Scientist: A tryptophan lies in the helical site on our target, the bacterial restriction system protein Mrr-like N-terminal domain-containing protein. The binder is a nanobody, and numbering is sequential along each chain.

Target: MTRYDLPDILYKAIKDMGGQTNIIDVCKYVWEKYKTDLQHSGDLFYSWQYDIRWAATELRKSGRMKAAEISPRGIWEIV

Starting binder: QVQLQESGGGLVQPGGSLRLSCAASGTTSSIDSLGWYRQAPGKERELVASILGGDFIVYAESVEGRFTISRDNVKNTLYLQMNSLKPEDTAMYYCRDIFGDSWGQGTQVTVSS

The predicted pose of the binder on its target:
């Protein structure tokens, strides 16, 4: 598991939570589903909570996630 | 504008205990993503423990069961209780605002056999 897996995981996390959520609930979802992979990922274990923000930026660039200025403060929404 | 100040490091024997503190200042809003990281000489910095939203806690496998992360929202202070310390725990320990990507100056922990 690498950081490049995170954009698709994030999209699925938001979708599973009804199309909108916050970053803390995303981190909980990712930990619950991928704990073992993260614990054995080396560098990604250090960075994954921060790298979730990068993944959101990637989804926004590809048009899969709403721009930060459109969504309510602290809320992440898929298109 | 978050400023983080670690304290509580020192020299301790194997099997001993230390409690690290991290005082957060420079903002009136709550910080929702705090963590302890460490860097041993010649190694990369690694996550030790994190607490998100006040109740979502993650530990590195190497410290689980020995270390306890907690926070005091009134004092805006993060703690790391370190028990059963081993020489391998020797490192500079850093407090981090994870989502804000701000780091403290670090506090040295040395476990000498």
């Amino acid at each position: 598991m690498t950081r490049y897996d995170l954009p698709d995981i994030l999209y699925k996390a938001i979708k599973d939570m009804g199309g909108q959520t916050n970053i803390i609930d995303v981190c909980k979802y990712v930990w619950e589903k991928y704990k073992t992979d993260l614990q054995h990922s080396g560098d990604l274990f250090y960075s994954w909570q921060y790298d979730i923000r990068w993944a959101a930026t990637e989804l926004r660039k590809s048009g899969r996630m709403k721009a930060a200025e459109i969504s309510p403060r602290g809320i992440w929404e898929i298109v | 504008q978050v400023q983080l100040q670690e304290s509580g490091g020192g020299l301790v024997q194997p099997g001993g205990s230390l409690r690290l503190s991290c005082a957060a200042s420079g903002t009136t809003s709550s910080i929702d993503s705090l963590g302890w990281y460490r860097q041993a000489p010649g190694k990369e910095r690694e996550l030790v423990a994190s607490i998100l939203g006040g109740d979502f806690i993650v530990y590195a496998e190497s410290v689980e069961g020995r270390f306890t992360i907690s926070r005091d929202n009134v004092k805006n202070t993060l703690y790391l209780q370190m028990n059963s310390l081993k020489p391998e725990d020797t490192a500079m320990y850093y407090c981090r605002d994870i989502f804000g990507d701000s780091w403290g100056q670090g506090t040295q922990v040395t476990v000498s056999s």

Colleague: All the structures and binding outcomes here are computed, not measured. Each mutant is compared with the parent, the best design so far.

Scientist: The binder's Ser50, in CDR2, hydrogen-bonds to target Gln49. Does S50Y damage the interface?

Colleague: Yes, predicted binding suffers badly. The mutant has no reliable pose, perhaps because a large ring cannot fit where a small hydroxyl meets the glutamine.

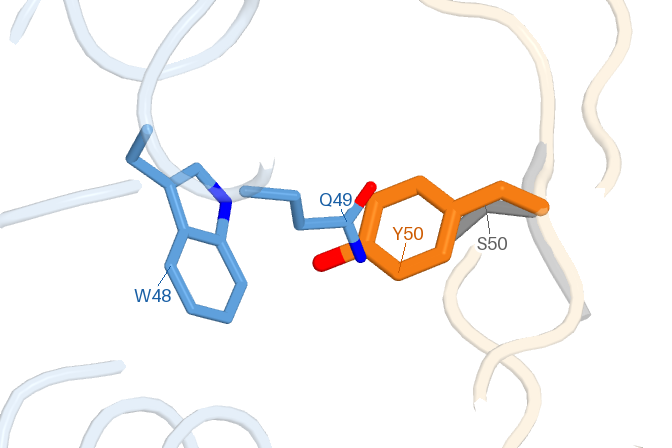
S50Y overlaid on the parent's pose near target Trp48 and Gln49, with the old side chain gray, the new one orange and target residues blue. Dashes in these pictures mark polar contacts in a single prediction; the text goes by what most predictions agree on, which may be fewer bonds.

Scientist: Phe56, also in CDR2, rests against target Cys27, Lys28 and Trp31. Could F56Q cost the binder some grip?

Colleague: Yes, the modelled grip loosens sharply. No convincing complex emerges. A polar amide is probably a poor substitute for a ring against tryptophan and the hydrocarbon stretch of lysine.

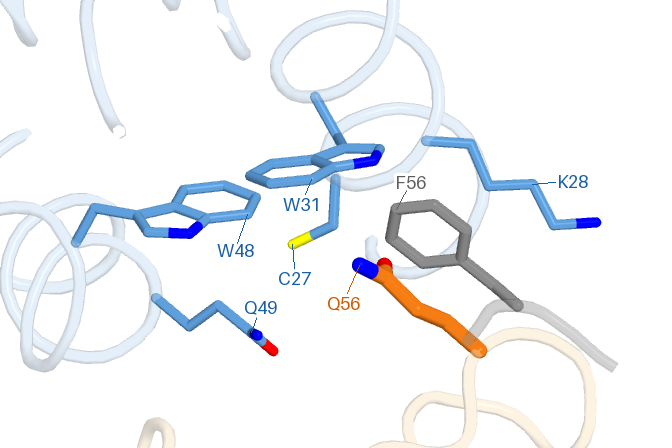
F56Q with target Cys27, Lys28, Trp31, Trp48 and Gln49.

Scientist: Asp32 in CDR1 grazes target Ile24, and Ile98 in CDR3 leans on target Gln49. With D32E and I98F together, would binding get stronger?

Colleague: No, it is predicted to weaken greatly, and the pose becomes uncertain. Both side chains grow, so crowding is plausible, but this pair cannot tell us which is responsible.

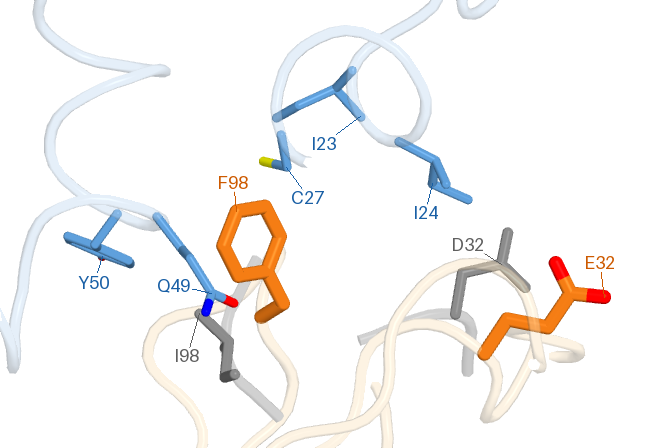
D32E and I98F with target Ile23, Ile24, Cys27, Gln49 and Tyr50.

Scientist: Take Asp32 alone, with its light touch on target Ile24. Is the D32Y mutant predicted to bind more strongly?

Colleague: No, it appears to bind far more weakly, with no dependable placement. Tyrosine might seem to suit an isoleucine neighbor, but it adds bulk and removes a negative charge, and either could matter.

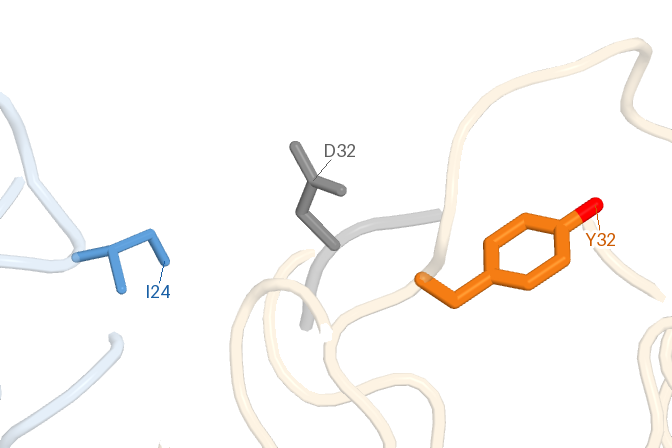
D32Y beside target Ile24.

Scientist: Gly100 in CDR3 has no lasting contact with the target. Does G100D harm the interface?

Colleague: No, predicted binding holds at about the same level. The aspartate only brushes target Arg53, apparently too little for the opposite charges to help. The parent stays unchanged.

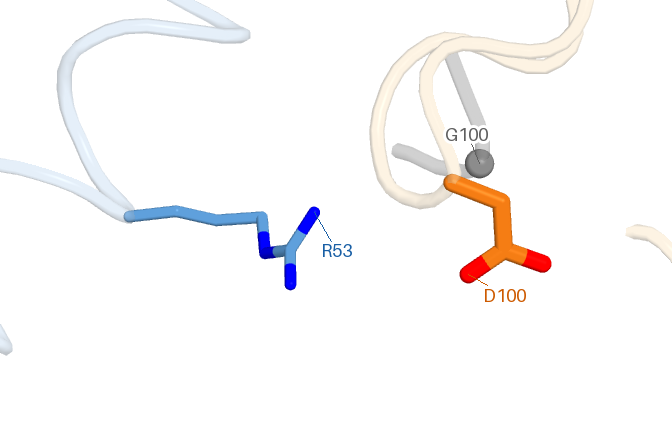
G100D beside target Arg53.

Scientist: Leu52 in CDR2 sits against target Ile24, Cys27 and Gln49, while Phe56 covers target Cys27, Lys28 and Trp31. Could L52R with F56E loosen the grip?

Colleague: Yes, the predicted loss is large, and no trustworthy pose remains. Putting charges on this largely nonpolar patch probably spoils its packing, though their separate effects are unknown.

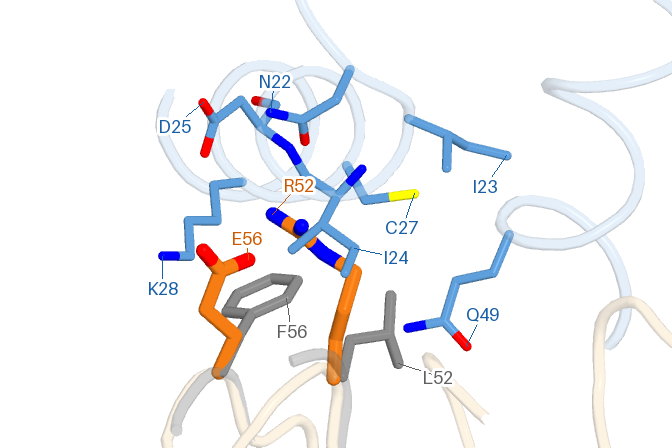
L52R and F56E overlaid on the parent's pose, with target residues including Ile24, Cys27, Lys28 and Gln49.

Scientist: If the binder carried F56Y, adding a hydroxyl to the ring that meets target Cys27, Lys28 and Trp31, would binding strengthen?

Colleague: No, the prediction is much weaker, without a settled pose. Aromatic character alone seems insufficient. The hydroxyl may lack room or a hydrogen-bonding partner, which fits the idea that this spot dislikes polar groups.

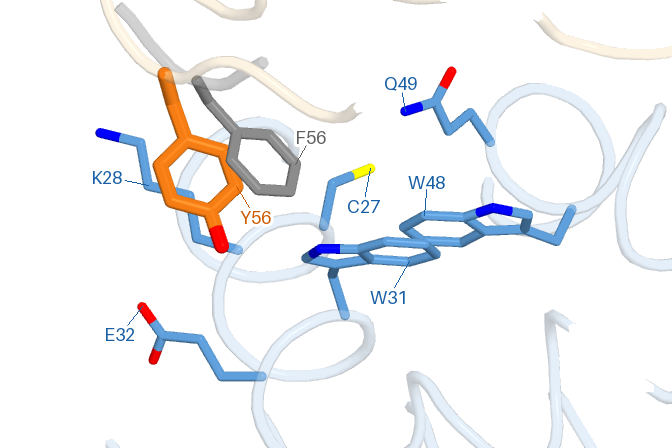
F56Y with target residues including Cys27, Lys28, Trp31 and Glu32.

Scientist: Gly54 in CDR2 makes no consistent target contact, and Ile98 lies against target Gln49. Is the mutant with G54D and I98V predicted to bind more strongly?

Colleague: Yes, it appears to, and it becomes the parent. Val98 keeps the Gln49 contact, Asp54 still has no steady partner, and framework Glu61 now meets target Gln39. The smaller valine may fit more easily, or the aspartate may influence its loop, but neither can be credited alone.

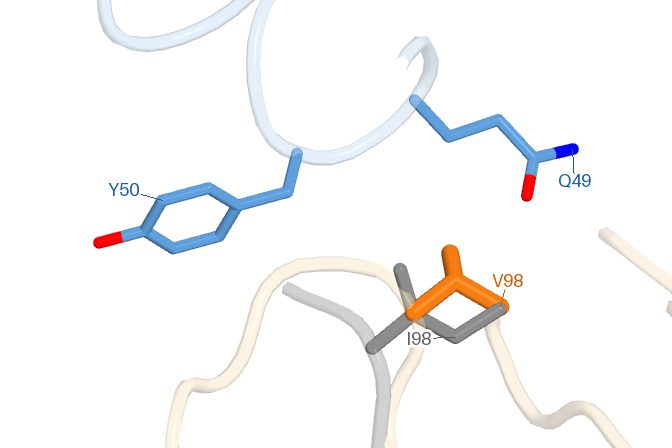
I98V with target Gln49 and Tyr50.

Scientist: Ser33 in CDR1 has no stable contact with the target. Does S33F damage the interface?

Colleague: Yes, predicted binding suffers, so serine stays. The new ring reaches target Ile24, but the binder's Phe99 loses its packing against target Arg53. The added bulk may gain one contact by displacing a more useful one.

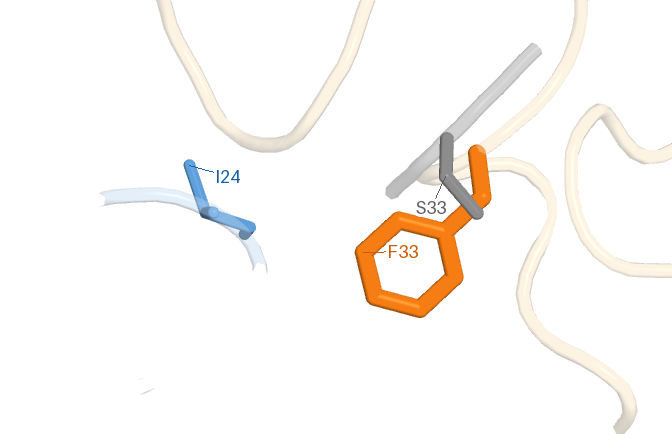
S33F beside target Ile24.

Scientist: Ile57 in CDR2 also lacks a regular target contact. Could I57A cost some grip?

Colleague: No, the modelled grip tightens, and this is the new parent. Ala57 only skims target Trp31, but other contacts shift. Binder Asp32 settles against target Ile24, Ser33 hydrogen-bonds to target Gln49, and Leu52 trades target Ile24 for Lys28. Meanwhile Phe56 leaves target Cys27, and framework Arg45 leaves target Tyr46. The benefit looks indirect, perhaps a reseating of the loops.

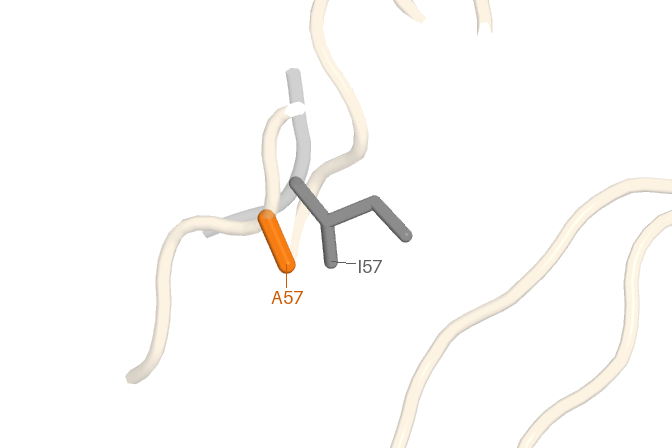
I57A, with no target residue close enough to be drawn.

Scientist: Thr28 in CDR1 has no steady target partner, while Val58 in CDR2 rests on target Trp31. Would T28G with V58A strengthen binding?

Colleague: No, it is expected to weaken greatly. Gly28 stays clear of the target, Ala58 still touches Trp31, and Phe56 regains target Cys27. However, the new contacts of binder Asp32, Ser33 and Leu52 disappear. Glycine could loosen CDR1, or alanine could cover the tryptophan too thinly. We cannot separate the two.

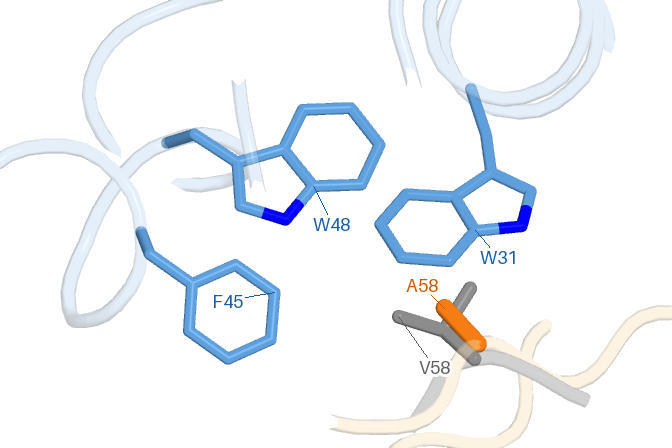
V58A with target Trp31, Phe45 and Trp48.

Scientist: Phe56 now contacts target Lys28, Trp31 and Glu32, and Phe99 in CDR3 contacts target Gln49, Tyr50 and Arg53. Is the mutant with F56Y and F99L predicted to bind more strongly?

Colleague: No, it appears far weaker and has no credible pose. F56Y alone was very costly in an earlier parent and could account for this, so we learn little about leucine at 99.

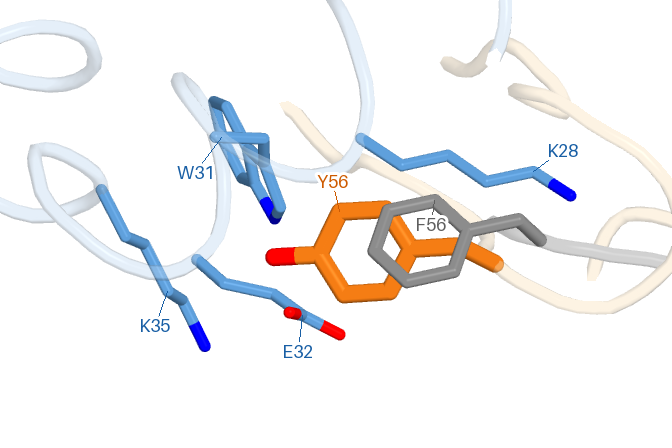
F56Y overlaid on the parent's pose, with target Lys28, Trp31, Glu32 and Lys35.

Scientist: Binder Asp32 currently packs against target Ile24. Does D32E by itself damage the interface?

Colleague: No, it benefits predicted binding and is carried forward. Glutamate keeps the Ile24 contact, and binder Arg45 returns to target Tyr46. Phe99 gives up target Tyr50 but regains a backbone hydrogen bond with target Arg53. The extra methylene may ease the fit while preserving the charge. That casts suspicion on I98F in the earlier pair, although the parent has changed since.

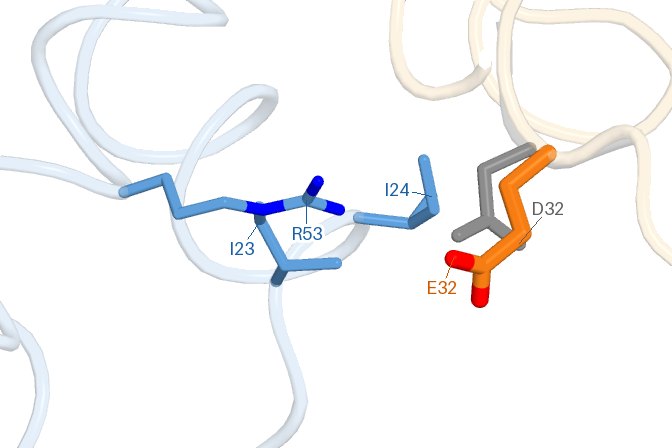
D32E with target Ile23, Ile24 and Arg53.

Scientist: Leu52 lies against target Cys27, Lys28 and Gln49, and Val98 against that same glutamine. Could L52F with V98F cost some grip?

Colleague: Yes, the predicted grip loosens drastically, leaving no well-defined pose. Both positions stay hydrophobic, so the rings may simply overfill the space around Gln49. Phenylalanine at 98 has featured in another large loss, but again with a second replacement.

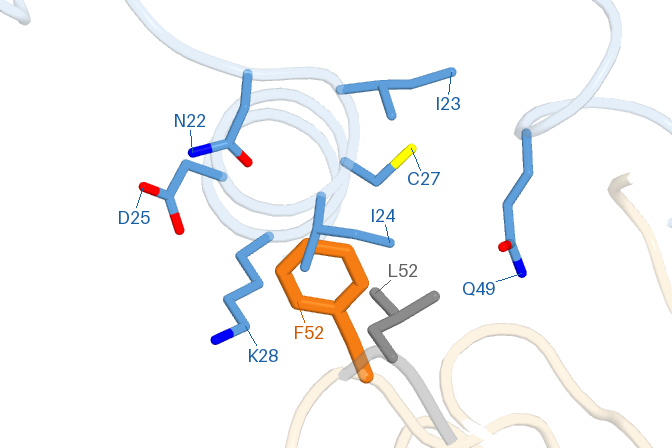
L52F overlaid on the parent's pose, with target residues including Ile24, Cys27, Lys28 and Gln49.

Scientist: Phe99 packs against target Ile23, Gln49 and Arg53, with that backbone hydrogen bond to Arg53. With F99Y, would binding get stronger?

Colleague: No, it is predicted to weaken. Tyrosine keeps the packing and adds target Tyr50, while binder Glu32 forms a salt bridge with target Arg53. But the backbone hydrogen bond goes, as does the contact between binder Arg45 and target Tyr46. Accommodating the hydroxyl may shift CDR3 unfavorably.

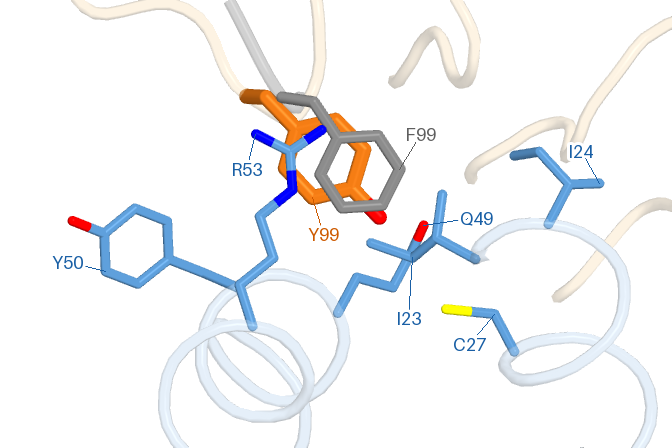
F99Y with target residues including Ile23, Gln49, Tyr50 and Arg53.

Scientist: Binder Glu32 rests on target Ile24. Is the E32N mutant predicted to bind more strongly?

Colleague: No, it appears much weaker. Asparagine still touches Ile24, so the contacts don't explain the drop. Both acids have fared better here than neutral asparagine or tyrosine, suggesting that negative charge matters, possibly because target Arg53 is nearby.

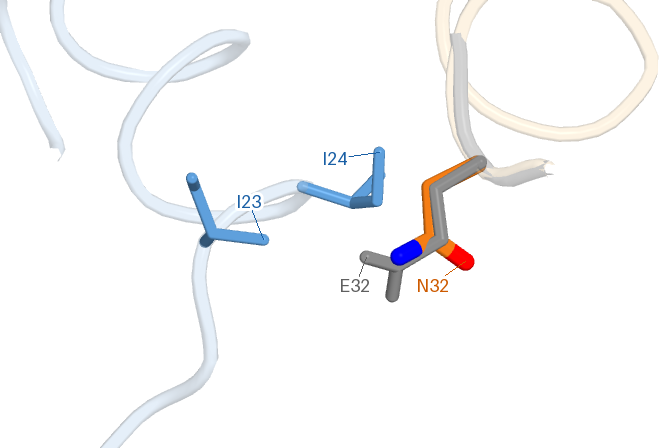
E32N with target Ile23 and Ile24.

Scientist: Back to Phe99, against target Ile23, Gln49 and Arg53. Does F99T hurt the interface?

Colleague: Yes, predicted binding suffers greatly. Threonine holds no steady contact, presumably being too short to replace the ring. Binder Glu32 trades target Ile24 for a salt bridge with Arg53, Tyr37 hydrogen-bonds to the backbone of target Tyr46, and Leu52 regains target Ile24. Those gains evidently don't compensate, and binder Arg45 and Phe56 also lose contact with target Tyr46 and Glu32, respectively.

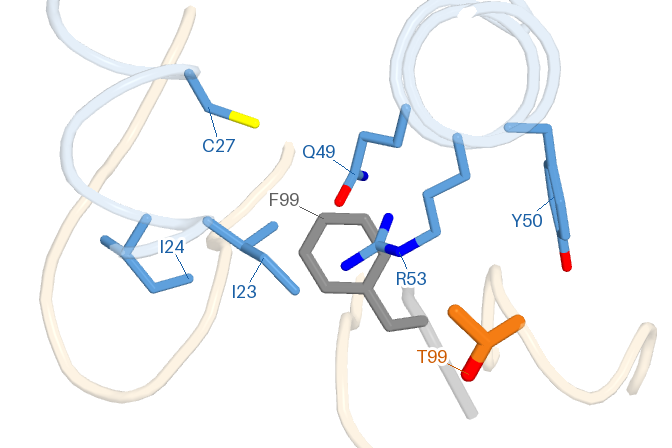
F99T with target residues including Ile23, Gln49, Tyr50 and Arg53.

Scientist: Which design comes out best overall?

Colleague: The one carrying D32E, G54D, I57A and I98V. It is predicted to bind far better than the starting design, with a confidently modelled interface.

Its sequence is: QVQLQESGGGLVQPGGSLRLSCAASGTTSSIESLGWYRQAPGKERELVASILGDDFAVYAESVEGRFTISRDNVKNTLYLQMNSLKPEDTAMYYCRDVFGDSWGQGTQVTVSS

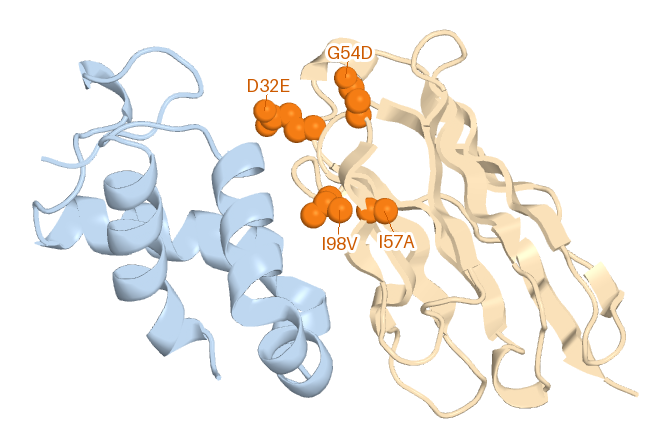
The final complex, with the target pale blue, the binder pale orange and side chains that differ from the start as orange spheres.

Scientist: So what does this target want from a binder?

Colleague: The predictions favor phenylalanine at binder position 56, against target Lys28 and Trp31, and at 99, against target Ile23, Gln49 and Arg53. Around target Gln49, they favor small hydrogen-bonding serines at 33 and 50, with compact aliphatic residues, Leu52 and Val98, though the evidence for those two comes from paired replacements. Position 32 does best with an acid, preferably glutamate, and 57 with alanine rather than isoleucine. Val58 adds cover on target Trp31.

The framework extends the modelled interface, though no mutant probes it. Tyr37 and Arg45 meet target Tyr46, Leu47 and Ala60 meet target Phe45, Glu61 hydrogen-bonds to target His40, and Glu64 forms a salt bridge with target Lys35.

The predictions argue against polar substitutes for either phenylalanine, even tyrosine, against bulky rings crowding target Gln49 or Ile24, and against removing the charge at binder position 32. A new contact is a poor bargain if it unsettles the existing fit.